A site built largely from alanine, leucine and proline offers a binder few side chains for hydrogen bonding, so it must be recognised mainly by shape. The target, a response regulator transcription factor from an unclassified Anaeromyxobacter (possibly a single domain of it), presented such a surface, with an aspartate, a glutamate and a histidine in adjoining loops. All structures and binding effects described here came from computation, not experiment.

Target sequence: MSLNVLLVEPDTALADEIRRAFGPAGLEVTSLPAGEQAVERCRQAQPDLILLAAELPDMSGFSVCNRLKRASQAVPLLLYTADATDAAIEAHRATRTRADDYLRKPFEMAELLGRAAALLHG

Starting minibinder, 63 residues: QPSVEERFDRKLREFMEEFEEEEKKEEGGSEESKKEREKRRKYLKEMMFFFAKIREVKERKQR

Backbone model:
């Protein structure tokens, strides 16, 4: 009955906010504070959705997206960013390892939820 | 402890009730008050739509 969401987000307050917003709808959130372990975590337990911050302490979220998409195209992935330029987003969107959606910070939680639902619905 | 489905249904019902209460509010007041009511209505609609969409996803996965 629960859907599983992998969240890659270093800000624990934002991660907690996302978990609180998603939980009532039956979306169980597992969070990682950095990108290095994301591919292995997906291999161990494939999530229904990935939410990925671009700004990570160890590597670019765009690079994490590339690694995740090379490992599997089956899991929808939303990449969100505070700092990336429109040009950088569009350049990444043009690649074979593009995210399924991109969202700018700051965002309203209702907008994140709506985009997540659209991706889950397919 | 309530089940995932019980929590889901309860939360959706809460949004629906809040939306009905917001719809009953009188038009008027300051421009700021009108904007706040519109923002609240939009938020509640978005949340109801989100829950409906997730329900559809869950139903498809169970088939």
């Amino acid at each position: 009955m629960s859907l599983n969401v992998l969240l890659v987000e270093p800000d624990t307050a934002l991660a907690d906010e996302i978990r609180r917003a998603f939980g009532p709808a039956g979306l169980e959130v597992t969070s990682l504070p950095a990108g290095e372990q994301a591919v292995e975590r997906c291999r161990q337990a494939q999530p229904d959705l990935i939410l990925l911050a671009a700004e990570l302490p160890d590597m670019s979220g765009f690079s994490v997206c590339n690694r995740l998409k090379r490992a599997s195209q089956a899991v929808p992935l939303l990449l969100y960013t505070a700092d990336a330029t429109d040009a950088a987003i569009e350049a990444h969107r043009a690649t074979r390892t593009r995210a399924d959606d991109y969202l700018r910070k700051p965002f309203e939680m209702a907008e994140l939820l709506g985009r997540a639902a659209a991706l889950l619905h397919g | 402890q309530p089940s995932v489905e019980e929590r889901f249904d309860r939360k959706l019902r809460e949004f629906m009730e809040e939306f009905e209460e917001e719809e009953k509010k009188e038009e008027g007041g300051s421009e700021e008050s009108k904007k706040e009511r519109e923002k609240r209505r939009k938020y509640l609609k978005e949340m109801m739509f989100f829950f409906a969409k997730i329900r559809e996803v869950k139903e498809r996965k169970q088939r």

The binder's second helix supplied most of the starting interface. Its Tyr43, Glu46 and Met47 met target Ala110, while Phe50, Phe51, Ile54 and Val57 covered a nonpolar patch including target Leu3, Ala25, Leu27 and Ala117. From the first helix, binder Phe8 and Lys11 reached target Ala25 and Pro24, respectively. This design was the initial lead.

The first candidate combined Phe8 to Tyr, Glu56 to Lys and Lys58 to Ala, and in predicted binding the advantage lay heavily with the current lead. Binder Glu56 had hydrogen-bonded to target His121, and Lys58 to the backbone of target Ala25. Reversing one charge and removing the other plausibly cost these bonds, although the candidate could not be placed reliably on the target.

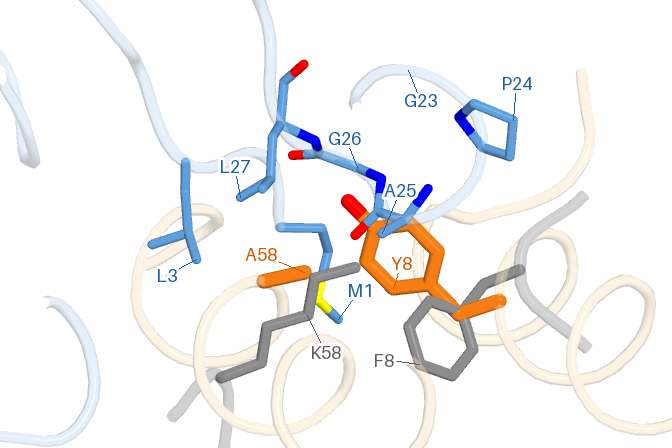
Phe8 to Tyr and Lys58 to Ala laid onto the lead's pose near target Pro24, Ala25 and Leu27, with old side chains gray, new ones orange and target residues blue. These views use one predicted model apiece and draw its polar contacts as dashes; some don't hold up in repeat predictions, and the text doesn't count them.

Next to the current lead, a candidate with Phe8 to Met, Lys53 to Ile and Ile54 to Leu was predicted to bind far worse. Binder Lys53 had rested against target Ala117 and His121, and Ile54 against target Leu27 and Ala117. The replacements were all nonpolar, yet no dependable complex emerged, suggesting that hydrophobicity alone was insufficient.

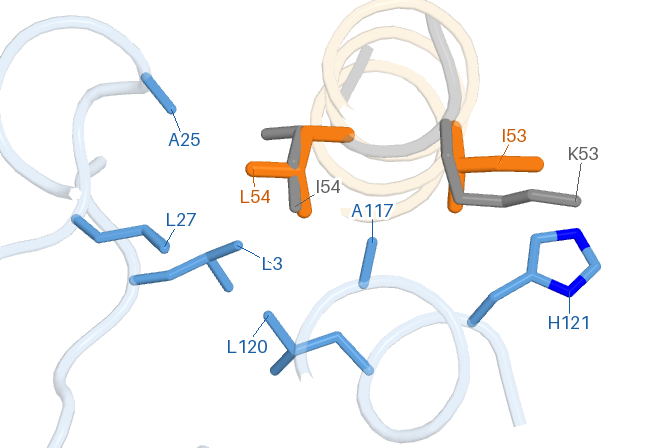
Ile54 to Leu and Lys53 to Ile beside target Leu27, Ala117 and His121.

Glu56 to Asp, Val57 to Lys and Lys58 to Leu were together classed as strongly reducing predicted affinity. Binder Val57 had sat among target Leu3, Leu120 and His121, where a lysine charge would probably be costly to bury. Leucine also could not reproduce the hydrogen bond from binder Lys58. The new arrangement remained uncertain.

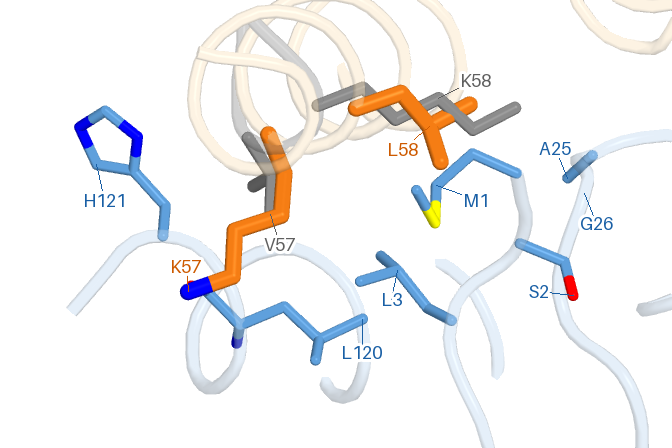
Lys58 to Leu and Val57 to Lys near target Leu3, Ala25, Leu120 and His121.

Met47 to Gln with Ile54 to Val left the current lead far ahead in computed binding. Binder Met47 had contacted target Ala110 and Leu113, and glutamine made that position polar, while valine shortened the side chain facing target Leu27. Without a trustworthy model of the complex, neither substitution could be singled out.

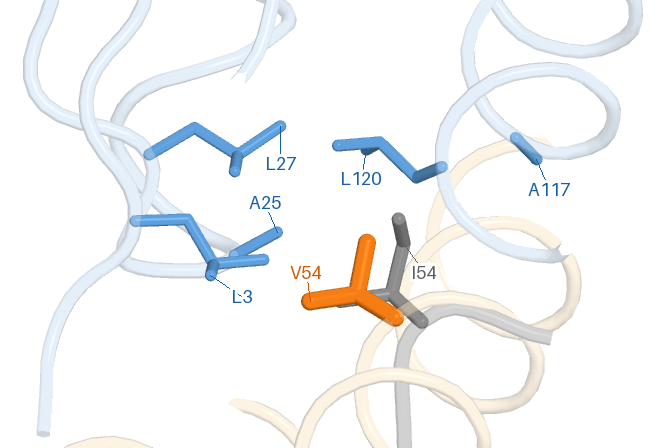
Ile54 to Val among target Leu3, Leu27 and Ala117.

A candidate carrying Phe51 to Leu, Glu56 to Met and Arg60 to Asn was expected to bind much more weakly than the current lead. The ring of binder Phe51 had covered target Pro24 and Ala25, and binder Glu56 and Arg60 had hydrogen-bonded to target His121. Disturbing both regions may explain why no clear binding mode was found.

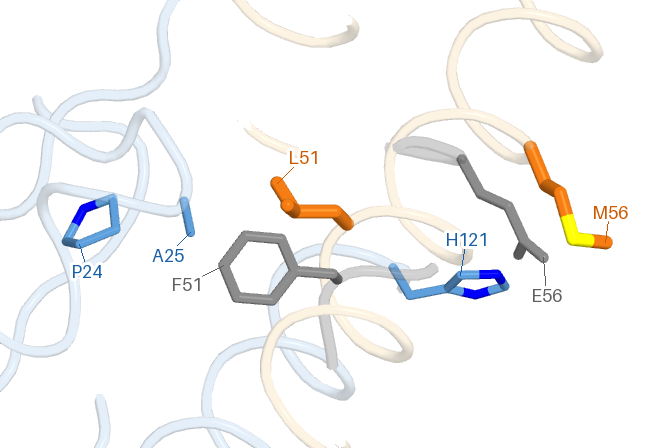
Phe51 to Leu and Glu56 to Met with target Pro24, Ala25 and His121.

The combination of Arg7 to Lys, Phe8 to Tyr and Lys53 to Ile was predicted to be sharply affinity-reducing. Binder Arg7 had only grazed target Pro24. The other substitutions added a hydroxyl to the ring beside target Ala25 and put a short, branched residue opposite target Ala117 and His121. Their contacts could not be established.

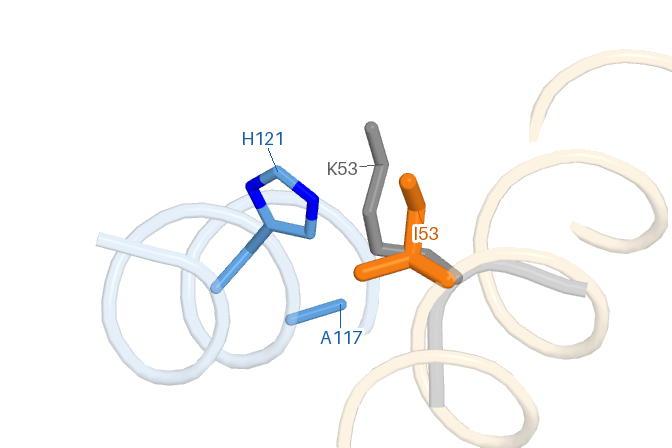
Lys53 to Ile opposite target Ala117 and His121.

When Phe50 to Val and Lys58 to Glu were set against the current lead, predicted binding favored the lead by a wide margin. Binder Phe50 had spanned target Ala25, Leu27, Leu113 and Ala117. Valine offered much less surface, and glutamate could not donate a hydrogen bond to the target backbone, although no reliable structure was available to check either explanation.

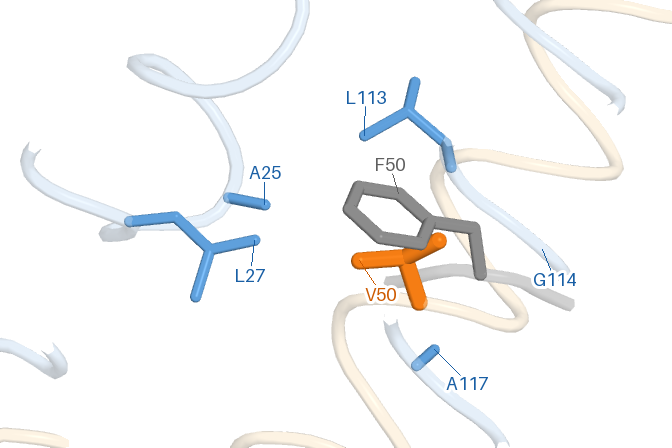
Phe50 to Val facing target Ala25, Leu27, Leu113 and Ala117.

With Lys53 to Tyr and Val57 to Tyr, modelled binding was far worse than that of the current lead. Both original binder residues had touched target His121, and Val57 also met target Leu3 and Leu120. The aromatic rings may have been too bulky there, but the candidate's placement was unresolved.

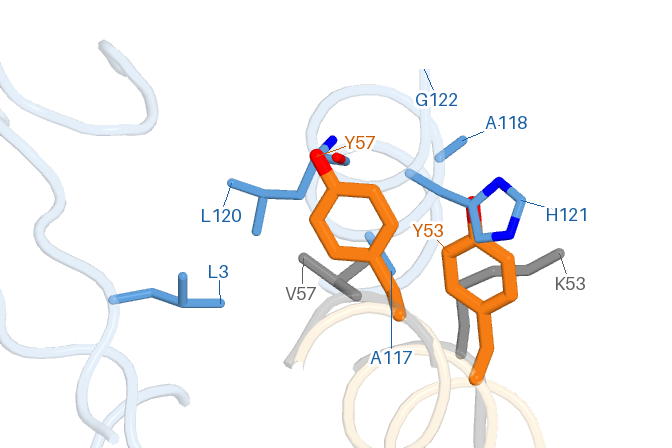
Val57 to Tyr and Lys53 to Tyr laid onto the lead's pose near target Leu3, Ala117, Leu120 and His121.

Phe50 to Leu, Ile54 to Val and Lys61 to Arg were together classed as strongly enhancing predicted affinity. The binder shifted on the site. Its Leu50 kept target Ala25, Leu27 and Ala117 while exchanging Leu113 for Phe22, and its Val54 kept target Leu27 while exchanging Ala117 for Leu3. Binder Arg61 preserved the lysine's salt bridge to target Asp48 but not its contact with Leu3.

Elsewhere, binder Phe15 reached target Pro24, Lys39 formed a salt bridge with target Glu108, and Lys42 met target Ala110. Binder Met47 left target Ala110, and target His121 lost its contact with binder Lys53 and its hydrogen bond to Glu56. The smaller nonpolar side chains may have let the helix seat better, though none was tested alone. All three substitutions were carried forward in the new lead.

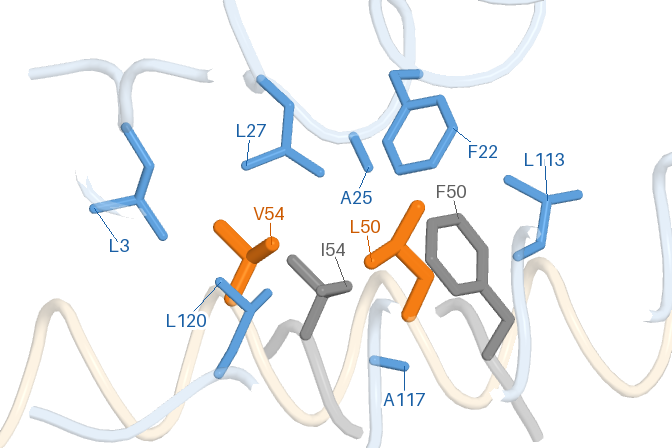
Phe50 to Leu and Ile54 to Val among target Leu3, Phe22, Leu27 and Ala117.

For Glu46 to Ala with Met47 to Gln, the predicted binding advantage went to the candidate, which became the current lead. Binder Glu46 had lain against target Ala110 and Gly114, whereas alanine met target Ala110 and Leu113, removing a charge from a nonpolar surface. Binder Gln47 kept the methionine's contact with target Leu113 and turned its contact with Ala21 into a hydrogen bond to the backbone. Binder Tyr43 gained target Met109, while Lys42 drew back from target Ala110. Gln47 and Val54 had fared badly together in the starting design, so their value apparently depended on the surrounding residues or the shifted pose.

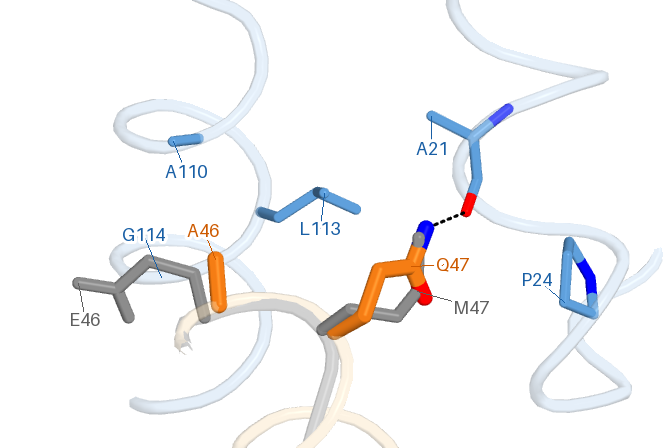
Glu46 to Ala and Met47 to Gln beside target Ala21, Ala110 and Leu113.

Next to the current lead, the candidate with Tyr43 to Trp and Phe51 to Leu was predicted to bind far worse. Binder Tyr43 had rested on target Met109 and Leu113, which the larger tryptophan only skimmed. Binder Leu51 retained target Ala25 but lost Pro24, and binder Phe8, Phe15 and Lys39 also lost contacts. Either substitution could have loosened the fit.

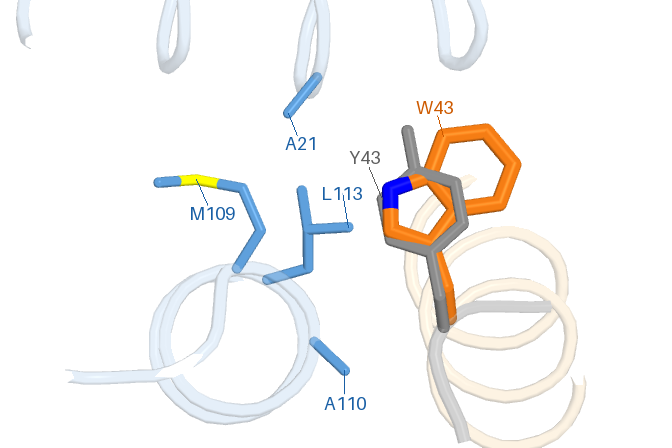
Tyr43 to Trp near target Met109, Ala110 and Leu113.

Val4 to Asn with Leu50 to Val was computed to be strongly affinity-reducing. Binder position 4 had no lasting target contact in either form. Binder Val50 lost target Phe22 and Ala117 and picked up Leu113, suggesting that valine was too short to fill the leucine's place, although an effect of Asn4 on the first helix could not be excluded.

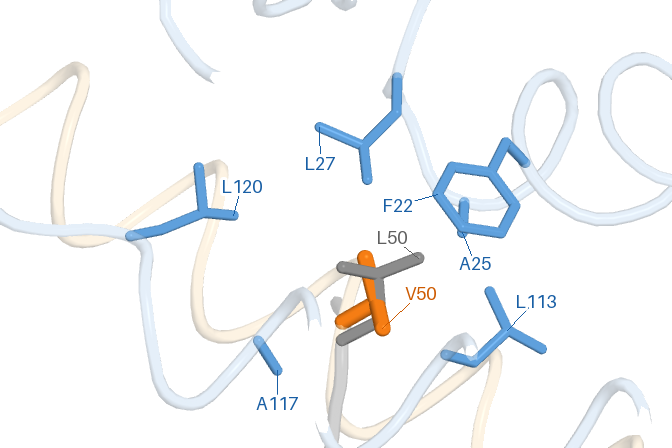
Leu50 to Val among target Phe22, Leu27, Leu113 and Ala117.

Against Lys11 to Leu and Phe51 to Met, the current lead held a large advantage in predicted binding. Both original binder residues had contacted target Pro24. Leu11 hardly reached it, Met51 kept only target Ala25, and binder Phe15 lost the proline as well. Aromatic rings stack favorably against proline, which a flexible methionine may not have matched.

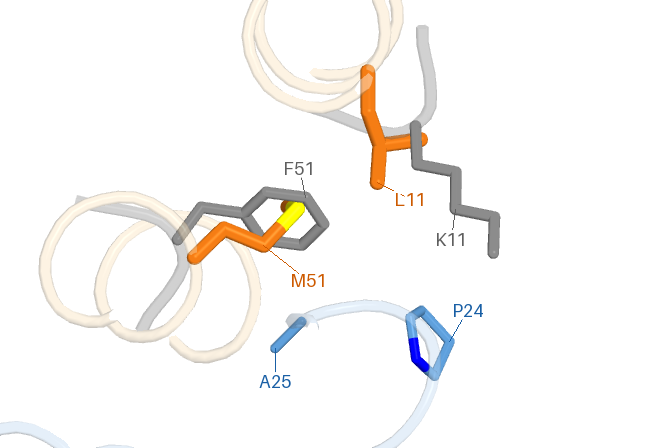
Phe51 to Met and Lys11 to Leu around target Pro24 and Ala25.

The candidate with Lys42 to Arg and Lys58 to Leu was expected to bind worse than the current lead. In that lead, the two lysines only brushed target Ala110 and Met1, respectively. Binder Arg42 made a salt bridge with target Glu108, and Leu58 lay against target Met1, Ser2 and Leu3. However, binder Phe8, Gln47 and Phe49 lost their respective contacts with target Ala25, Leu113 and Ala118, which may have outweighed the gains.

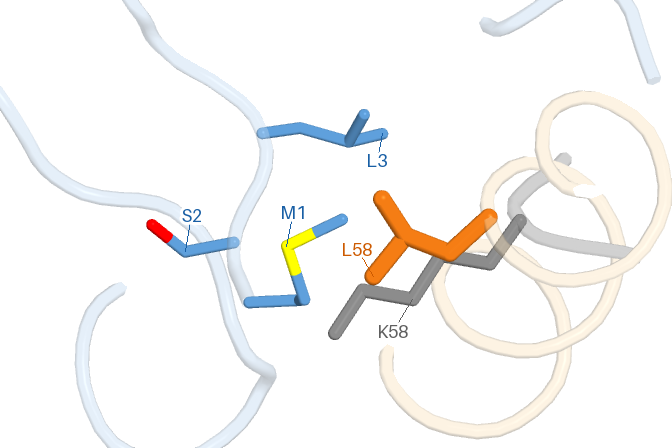
Lys58 to Leu beside target Met1, Ser2 and Leu3.

Val4 to Phe, Phe8 to Tyr and Leu50 to Tyr were classed together as greatly lowering predicted affinity. Binder Val4 had been outside the interface and Phe8 against target Ala25, whereas Leu50 had occupied the nonpolar center by target Phe22 and Leu27. A bulky ring bearing a hydroxyl probably suited that center poorly, but no credible complex was obtained.

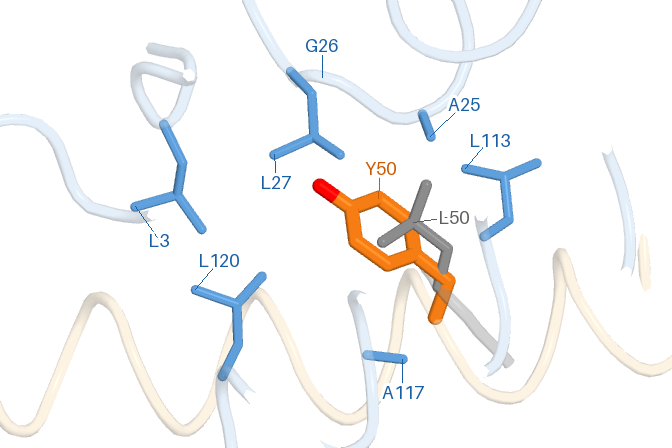
Leu50 to Tyr facing target Ala25, Leu27, Leu113 and Ala117.

Comparing Met48 to Leu, Phe51 to Met and Lys58 to Leu with the current lead gave the lead a wide advantage in modelled binding. Binder position 48 made no stable target contact before or after. Met51 again lost target Pro24, as did binder Lys11, while Leu58 engaged target Met1 and Leu3. Those gains apparently did not compensate for the weaker coverage of the proline.

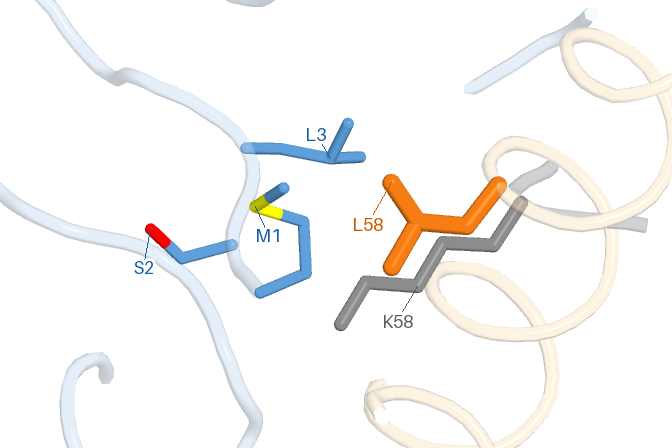
Lys58 to Leu with target Met1, Ser2 and Leu3.

Next to the current lead, a candidate with Lys42 to Arg and Arg63 to Gln was predicted to bind about equally well, and it was not adopted. Binder Arg42 again paired with target Glu108, position 63 had no persistent contact, and Val57 lost target Gly122. The salt bridge seemed to add little, perhaps because water competed for the charges. This tie pointed to Leu58 as the likelier liability in its earlier pairing with Arg42.

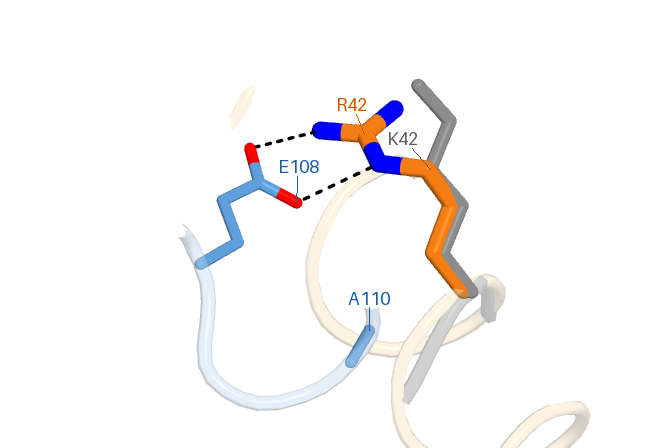
Lys42 to Arg near target Glu108 and Ala110.

Lys53 to Val with Lys58 to Leu was predicted to be strongly affinity-reducing. Binder position 53 moved its contact from target Ala117 to Leu120 and His121, and Leu58 again settled against the target's N-terminus. Binder Phe8, Lys39 and Phe49 lost contacts, consistent with the edge of the site being engaged at the expense of the rest.

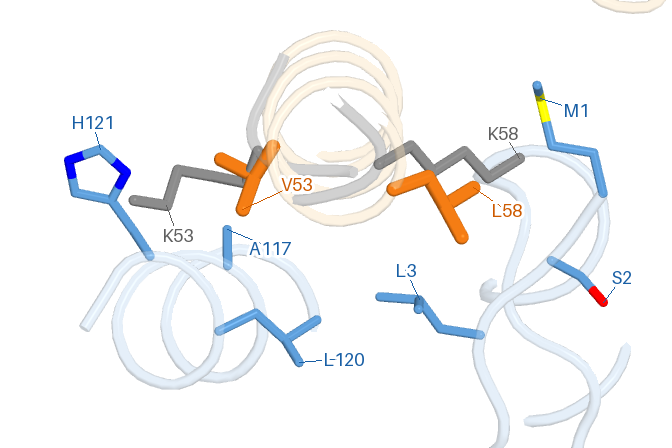
Lys53 to Val and Lys58 to Leu near target Met1, Leu3, Ala117 and His121.

For Lys42 to Phe with Arg61 to Tyr, the advantage in computed binding lay heavily with the current lead. Binder Lys42 had been marginal to the interface, whereas Arg61 had formed the salt bridge to target Asp48, which neutral tyrosine could not make. That loss was a plausible cause, but the bound arrangement was undetermined and Phe42 may have contributed.

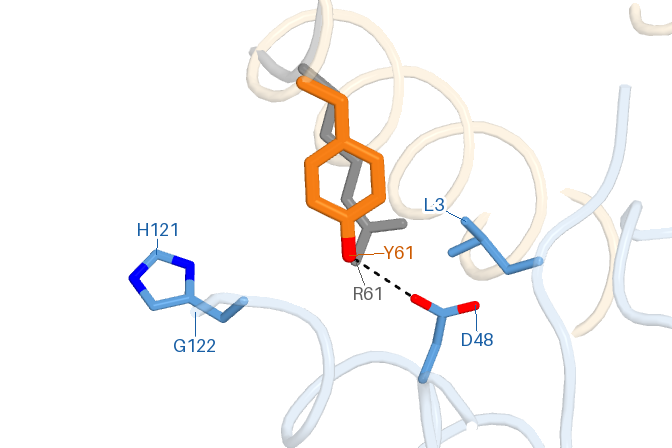
Arg61 to Tyr beside target Leu3, Asp48 and His121.

The best design overall carried Glu46 to Ala, Met47 to Gln, Phe50 to Leu, Ile54 to Val and Lys61 to Arg. It was predicted to bind far better than the starting design, and its interface was modelled with confidence.

Final sequence: QPSVEERFDRKLREFMEEFEEEEKKEEGGSEESKKEREKRRKYLKAQMFLFAKVREVKERRQR

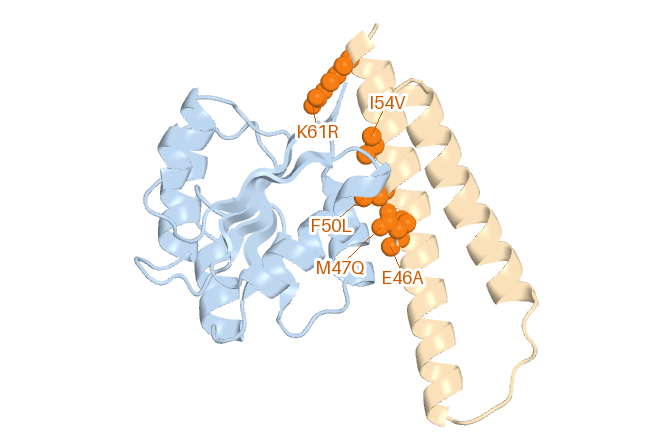
The whole final complex, with the target pale blue, the binder pale orange and the side chains that differ from the start as orange spheres.

Although substitutions were always tested in groups, the predictions favored a helix with moderately sized aliphatic residues at its center: binder Leu50 against target Phe22, Ala25, Leu27 and Ala117, Val54 against target Leu3 and Leu27, and Val57 against target Leu3 and Leu120. They also favored a small residue at binder position 46 beside target Ala110 and, with that core in place, a glutamine at 47 bonded to the backbone of target Ala21. Around these, the preferred binder kept Phe51 and Phe15 over target Pro24, Phe8 on target Ala25, Tyr43 on target Met109 and Leu113, Phe49 by target Ala117 and Ala118, and a positive charge at 61 for target Asp48.

The predictions disfavored candidates with valine or tyrosine at binder position 50, a nonaromatic residue at 51, lysine or tyrosine at 57, or any tested replacement of Phe8, Lys53 or Lys58. Extra contacts with the target's N-terminus and a salt bridge from binder position 42 brought no predicted gain, so the fit across the nonpolar center appeared to matter more than added reach at its edges.